The starting design is an 82-residue helical minibinder set against the ribonuclease VapC.

Target sequence: MKVLVDTSVWSLALGRTRPSQPPVVEELRSLIEEGRIAIIGPIRQELLSGVRESATFERLRDHLRHFEDAALETLDYERAAEHFIACRARGVQGSNTDFLICAAAERRSLPIFTTDRDFTRFARILPISLHGRIAG

Starting design: MSEGEEDRRYRRHKRIFRAYVARLRALRAAVDAAEYFRRAAAIGEAIEDPAEKLAYYQALFLFWVYGDPDFDDSLFNGPGNQ

Co-folded model of the target and the binder:
Amino acid sequence: MKVLVDTSVWSLALGRTRPSQPPVVEELRSLIEEGRIAIIGPIRQELLSGVRESATFERLRDHLRHFEDAALETLDYERAAEHFIACRARGVQGSNTDFLICAAAERRSLPIFTTDRDFTRFARILPISLHGRIAG
Amino acid sequence: MSEGEEDRRYRRHKRIFRAYVARLRALRAAVDAAEYFRRAAAIGEAIEDPAEKLAYYQALFLFWVYGDPDFDDSLFNGPGNQ
């Protein structure tokens, strides 16, 4: 089963400092080894937007091309809006990107791998699953 | 795709990935950086099977990210500005 990997996890792995950062980085490595990575366009956009040098941008872009996007459809955007409304009604805020991730994961039955604790709150409201034990 | 077919696909990917990681590690130890990059590119270009090519380039990505900070530490140099 594939796992939808959020920007927060990728950023830890791609960061300059690579201590034995936590089981999260090792789990990402294992998912890559197993061919279980899913990504979506907004996550790809966030990762590439964080790069300052054009040569680095081009290398990261080319490497990320070997992780295929789950293509977003109109239904994903509409469902993301429903998720935003459902969470807001219960006092839980999130970004448009957060709810695109939730909607894409829901429709494809993918667990979400993230270090962003907001997703613990989303998971109490929305029909999504979190990969592994993300400290809530 | 059935659960059995999906499982076989993941096992195949893992086998190919591991073999290429071992090959890339040996290559990196045997040649300088310029020759490593040339040979790594040639390996990837020679792969005909799309699934094998995908596993290869993901192994190459792993090596870029985790395997050799001296090799590529300028690409993504952490939290600060340069």

Binder helix 1 lies along target residues I32 to R36, with its R18 forming a salt bridge to target E33. Helix 3 places F61 among target W10, L14, I32, H63 and F67, and the following loop reaches target V51. All structures and binding outcomes here are computed, not measured.

Each round mutates the parent sequence, meaning the best design so far.

## Round 1: L54F/L60G

In helix 3, L54 rests on target H66, and L60 grazes target H63. Carrying L54F/L60G, the binder is predicted to bind less well than the parent sequence. The pose shifts, and F54 only skims target R65 and H66. The ring may fit poorly, or glycine may loosen the helix.

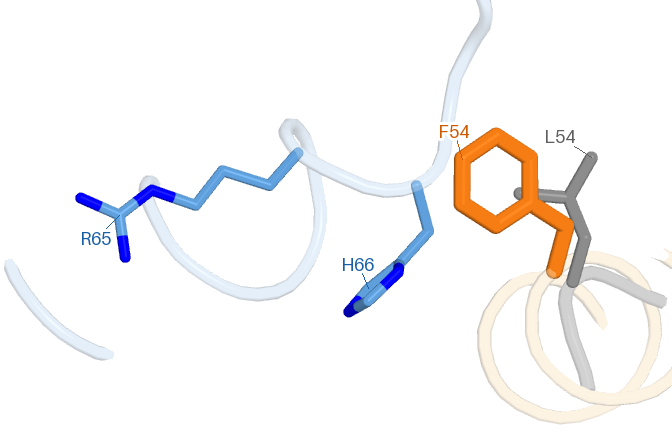
L54F beside target R65 and H66, with the old side chain gray, the new one orange and target residues blue. Dashes in these pictures mark polar contacts in a single prediction; only those that persist from model to model count as bonds in the text.

## Round 2: Y66L

Y66, in helix 3, lies against target V25 and R29 and hydrogen-bonds to the V25 backbone. By the model's reckoning, the Y66L variant is about as good a binder as the parent sequence. Leucine meets target A13 in a shifted pose, perhaps offsetting the lost contacts.

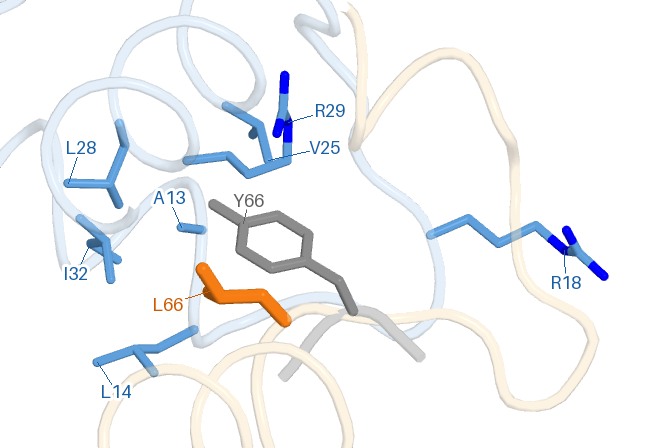
Y66L among target A13, V25 and R29.

## Round 3: H13F/L60I

H13, in helix 1, hydrogen-bonds to the backbone of target I32 and G35, while binder L60 brushes target H63. With H13F/L60I, predicted binding comes out far weaker than for the parent sequence. No reliable pose emerges. Phenylalanine cannot make histidine's hydrogen bonds, a plausible cause, although L60I may contribute.

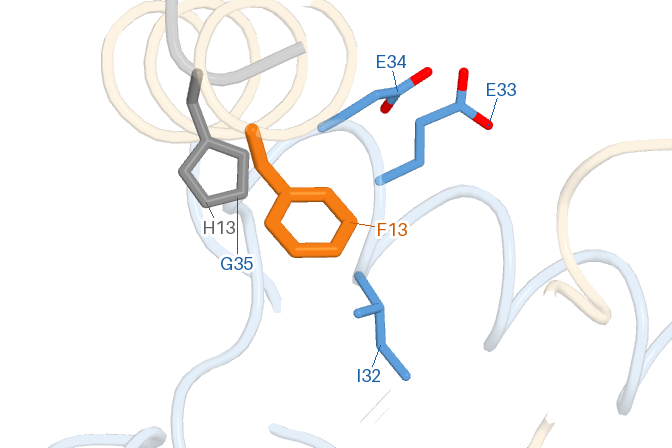
H13F laid onto the parent sequence's pose, beside target I32 to G35.

## Round 4: L54H/D68Q

L54 touches target H66, while loop residue D68 has no lasting contact. For this binder, L54H/D68Q is computed to be roughly binding-neutral. The pose shifts, and H54 both touches and hydrogen-bonds to target H66. That bond may only repay the cost of taking polar groups out of water.

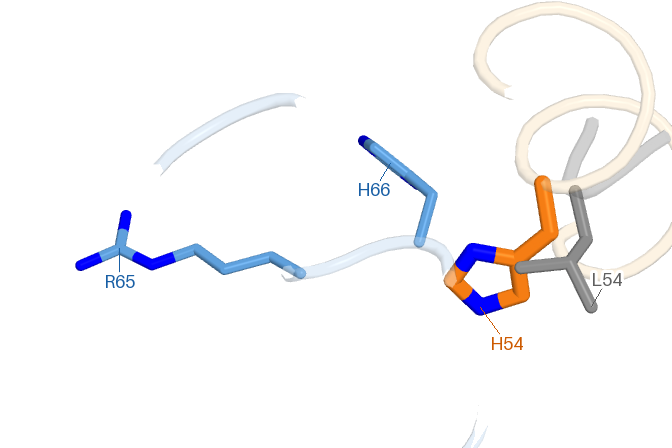
L54H beside target R65 and H66.

## Round 5: Q58M/W64Y

In helix 3, Q58 hydrogen-bonds to the target's H66 backbone and touches its F67, while W64 covers target R59, L60 and H63. Carrying Q58M/W64Y, the binder is greatly impaired in predicted binding. M58 lacks the hydrogen bond, Y64 misses target R59, and the shifted pose breaks binder H13's bond to target I32. These losses may add up, but neither mutation can be blamed alone.

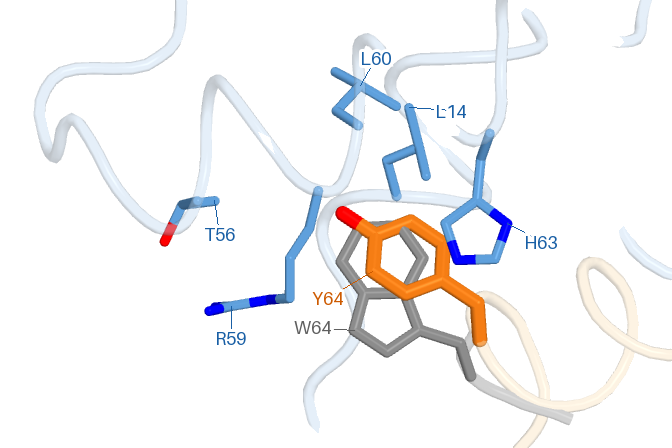
W64Y near target R59, L60 and H63.

## Round 6: W64H/G78Q

W64 again leaves its place on target R59, L60 and H63, now alongside a mutation of loop residue G78, which skims target R16. The model rates the W64H/G78Q variant about level with the parent sequence. Both new residues make only glancing contact, but the pose shifts, bringing binder V65 onto target H63 and binder Y66 onto target L28. This may compensate, and it suggests that losing tryptophan does not by itself explain round 5.

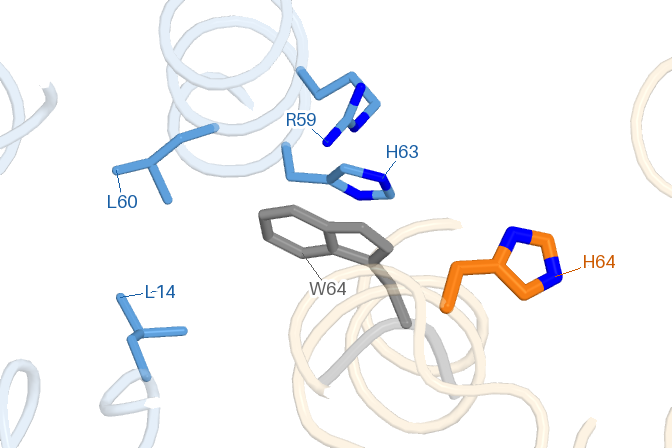
W64H near target R59, L60 and H63.

## Round 7: G67E

G67, at the end of helix 3, has no persistent target contact. With G67E, modelled binding comes out far stronger, and this variant becomes the parent sequence. Glutamate forms a salt bridge with target R29. As the pose shifts, binder L62 reaches target I32 and binder Y66 hydrogen-bonds to the R29 backbone. Charge pairing probably drives the gain, and may also ease repulsion from binder R25, now close to that arginine.

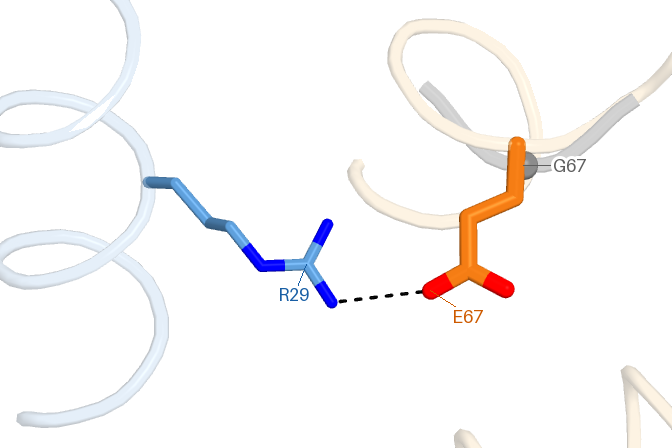
G67E beside target R29.

## Round 8: Y10E/F61V

Y10, in helix 1, lies on target G35 and R36, and F61 nestles among target W10, I32, H63 and F67. For this binder, Y10E/F61V severely hinders predicted binding. E10 hydrogen-bonds to the target's M1 backbone, while V61 falls short of target W10 and I32. An underfilled hydrophobic pocket is a likely cause, though Y10E may share responsibility.

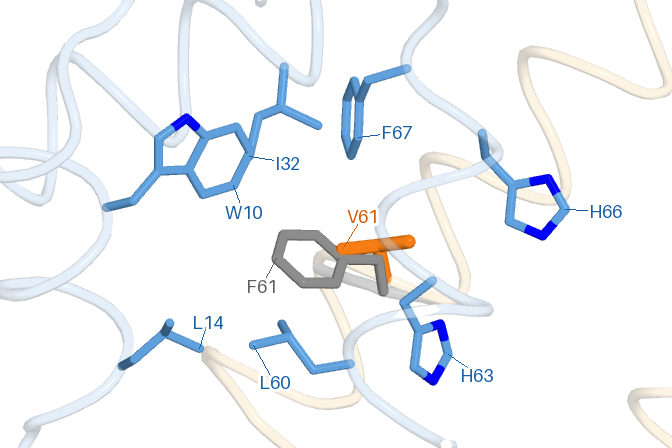
F61V among target W10, I32, H63 and F67.

## Round 9: F37G

F37, in helix 2, leans on target R59. Carrying F37G, the binder is essentially unchanged in computed binding. Glycine gives up the contact, suggesting that it contributes little.

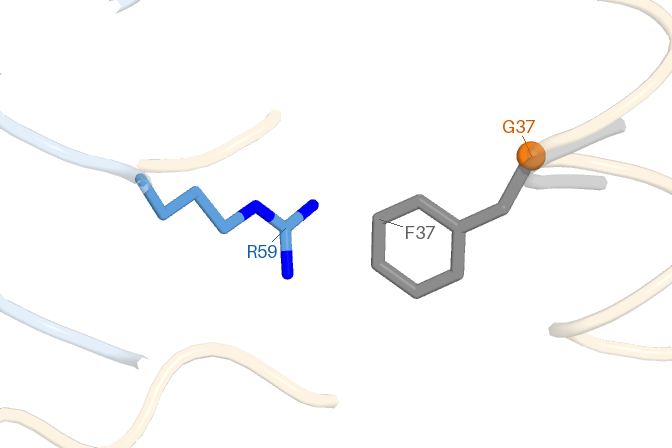
F37G beside target R59.

## Round 10: F61Q

This time F61 alone changes, at its site among target W10, I32, H63 and F67. By the model's reckoning, the F61Q variant is a far weaker binder than the parent sequence. It cannot be placed confidently on the target. Like round 8, this suggests that the pocket needs a large nonpolar side chain, valine being too small and glutamine too polar.

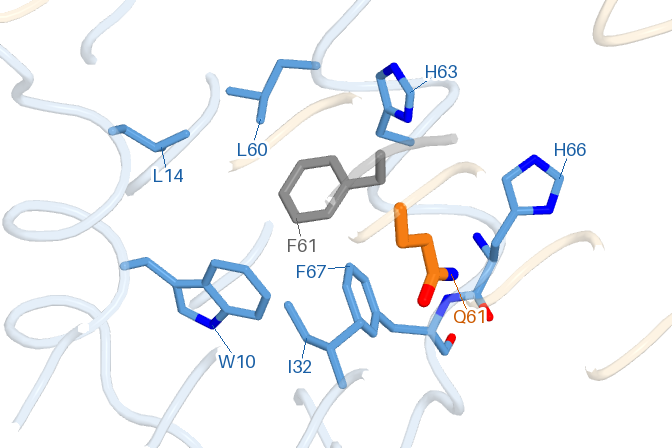
F61Q with target W10, I32, H63 and F67.

## Round 11: D73E/N77D

In the binder's loop, D73 touches target G15 and hydrogen-bonds to target T17, while N77 rests on target G50. With D73E/N77D, predicted binding comes out about equal to that of the parent sequence. E73 loses the hydrogen bonds, while D77 bonds to G50 backbone to backbone, possibly an even trade.

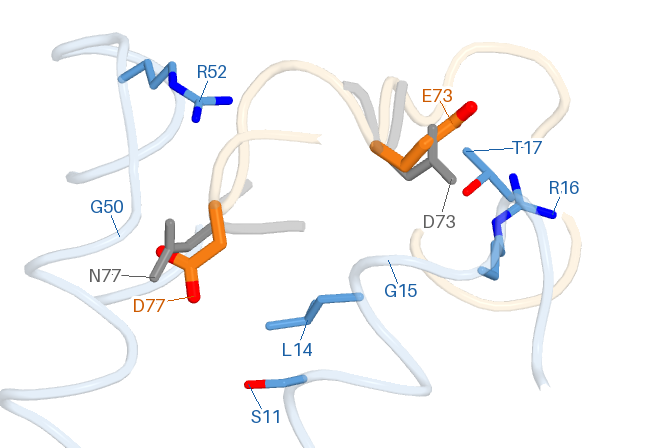
D73E/N77D near target G15, T17 and G50.

## Round 12: L60T/N77L

Binder L60 now sits against target H63, and binder N77 against target G50. For this binder, L60T/N77L is expected to be about neutral. T60 makes only slight contact, whereas L77 reaches target R52 and forms a backbone hydrogen bond with G50. Aspartate made that bond too, so side-chain identity seems to matter little here.

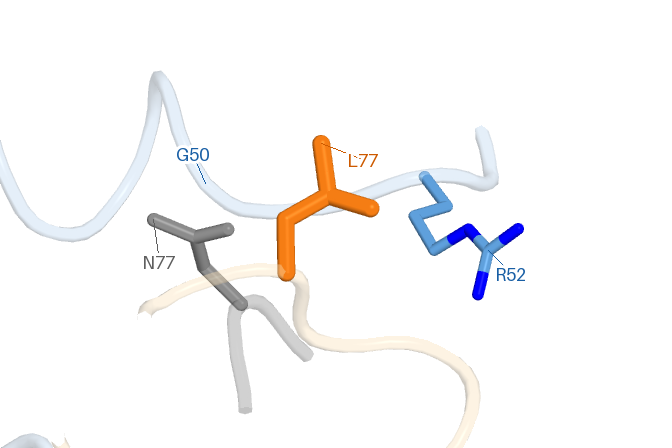
N77L beside target G50 and R52.

## Round 13: L75K

Loop residue L75 touches target T56. Carrying L75K, the binder is predicted to roughly match the parent sequence. Lysine keeps that contact and adds a salt bridge to target E53. A charge pair on a loop may be worth little, and binder H13 and W64 lose some packing.

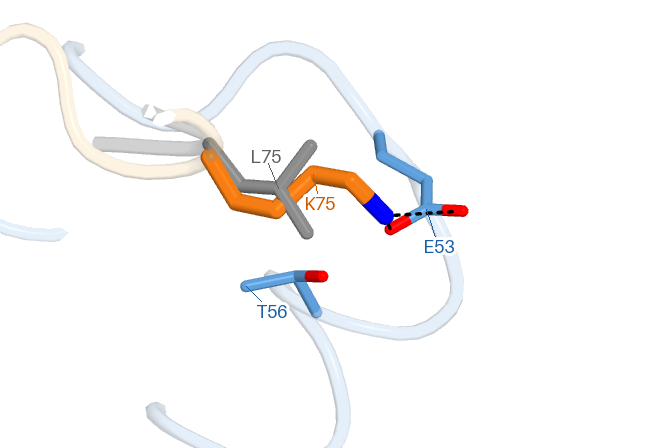
L75K beside target E53 and T56.

## Round 14: F71Y

F71, also in the loop, lies against target L14. In the model, the F71Y variant binds about as well as the parent sequence. Tyrosine swaps that packing for a hydrogen bond to the L14 backbone. Binder Y10 and H13 gain bonds to the target backbone while Y66 loses its own, so the changes may cancel.

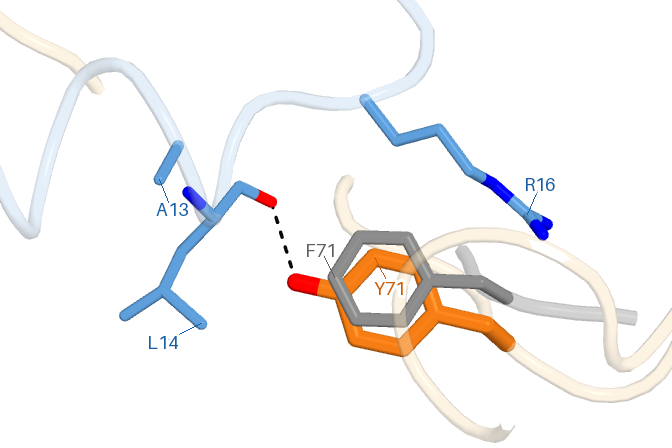
F71Y near target A13, L14 and R16.

## Round 15: Q58Y

Q58 bonds to the target's H66 backbone and touches its F67. With Q58Y, computed binding comes out about the same as for the parent sequence. Tyrosine spreads across target I32, G35, I37 and F67 and bonds to the I37 backbone instead, apparently replacing what was lost without improving on it.

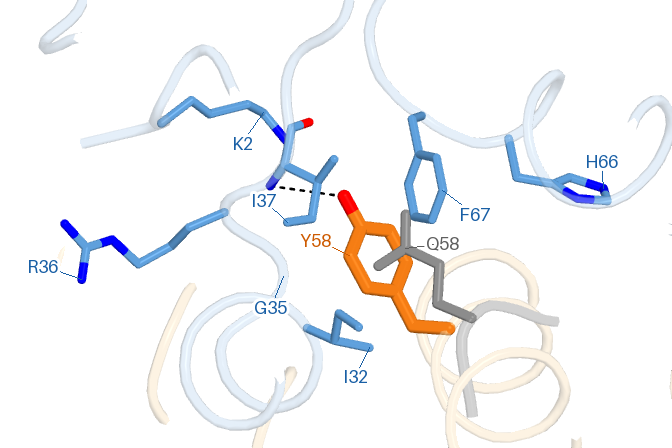
Q58Y among target I32, G35, I37, H66 and F67.

## Round 16: Q58H/L62I

Q58, at target H66 and F67, changes together with its helix 3 neighbor L62, which contacts target R29 and I32. For this binder, Q58H/L62I helps predicted binding, and both mutations are kept. H58 preserves the H66 backbone bond and also reaches target I32, while I62 retains leucine's partners. Binder Y10 and H13 gain bonds to the target backbone. A snugger fit around I32 is plausible, but the credit cannot be divided.

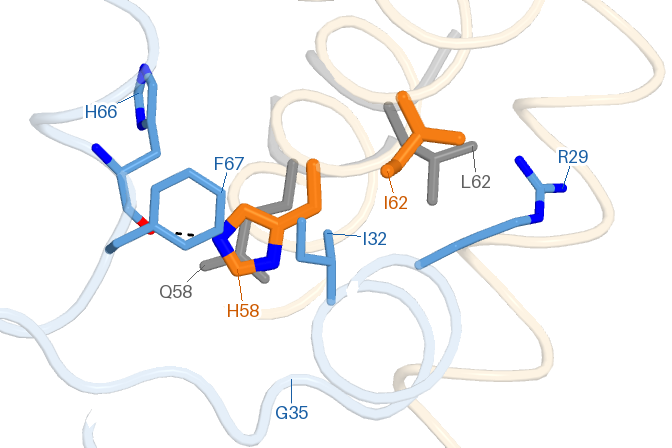
Q58H/L62I among target R29, I32, H66 and F67.

## The final design and what the target favors

The best design overall carries Q58H/L62I/G67E and is predicted to bind far more strongly than the start.

Final sequence: MSEGEEDRRYRRHKRIFRAYVARLRALRAAVDAAEYFRRAAAIGEAIEDPAEKLAYYHALFIFWVYEDPDFDDSLFNGPGNQ

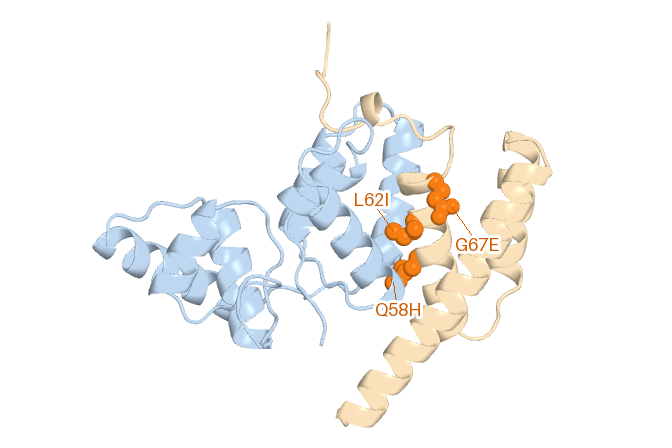
The final complex, with the target pale blue, the binder pale orange and the Q58H/L62I/G67E side chains as orange spheres.

The predictions favor an interface built on binder helix 3, with a large hydrophobic residue at 61 facing target W10, I32, H63 and F67. Beside it, they favor histidine at 58, bonding to the target backbone, together with isoleucine at 62. Glutamate at 67, near target R29, gives the largest predicted gain, although its salt bridge is not among the final design's contacts, which leaves the reason uncertain. On helix 1, the best design retains H13 against the target backbone and R18 against target E33.

The clearest thing to avoid is a polar residue at 61. Valine there, phenylalanine at 13, L54F/L60G and Q58M/W64Y are also suspect, though each was seen only in a double mutant. Binder positions 37 and 66 and the loop tolerate the mutations tried, but new hydrogen bonds or a salt bridge from that loop bring no clear predicted gain.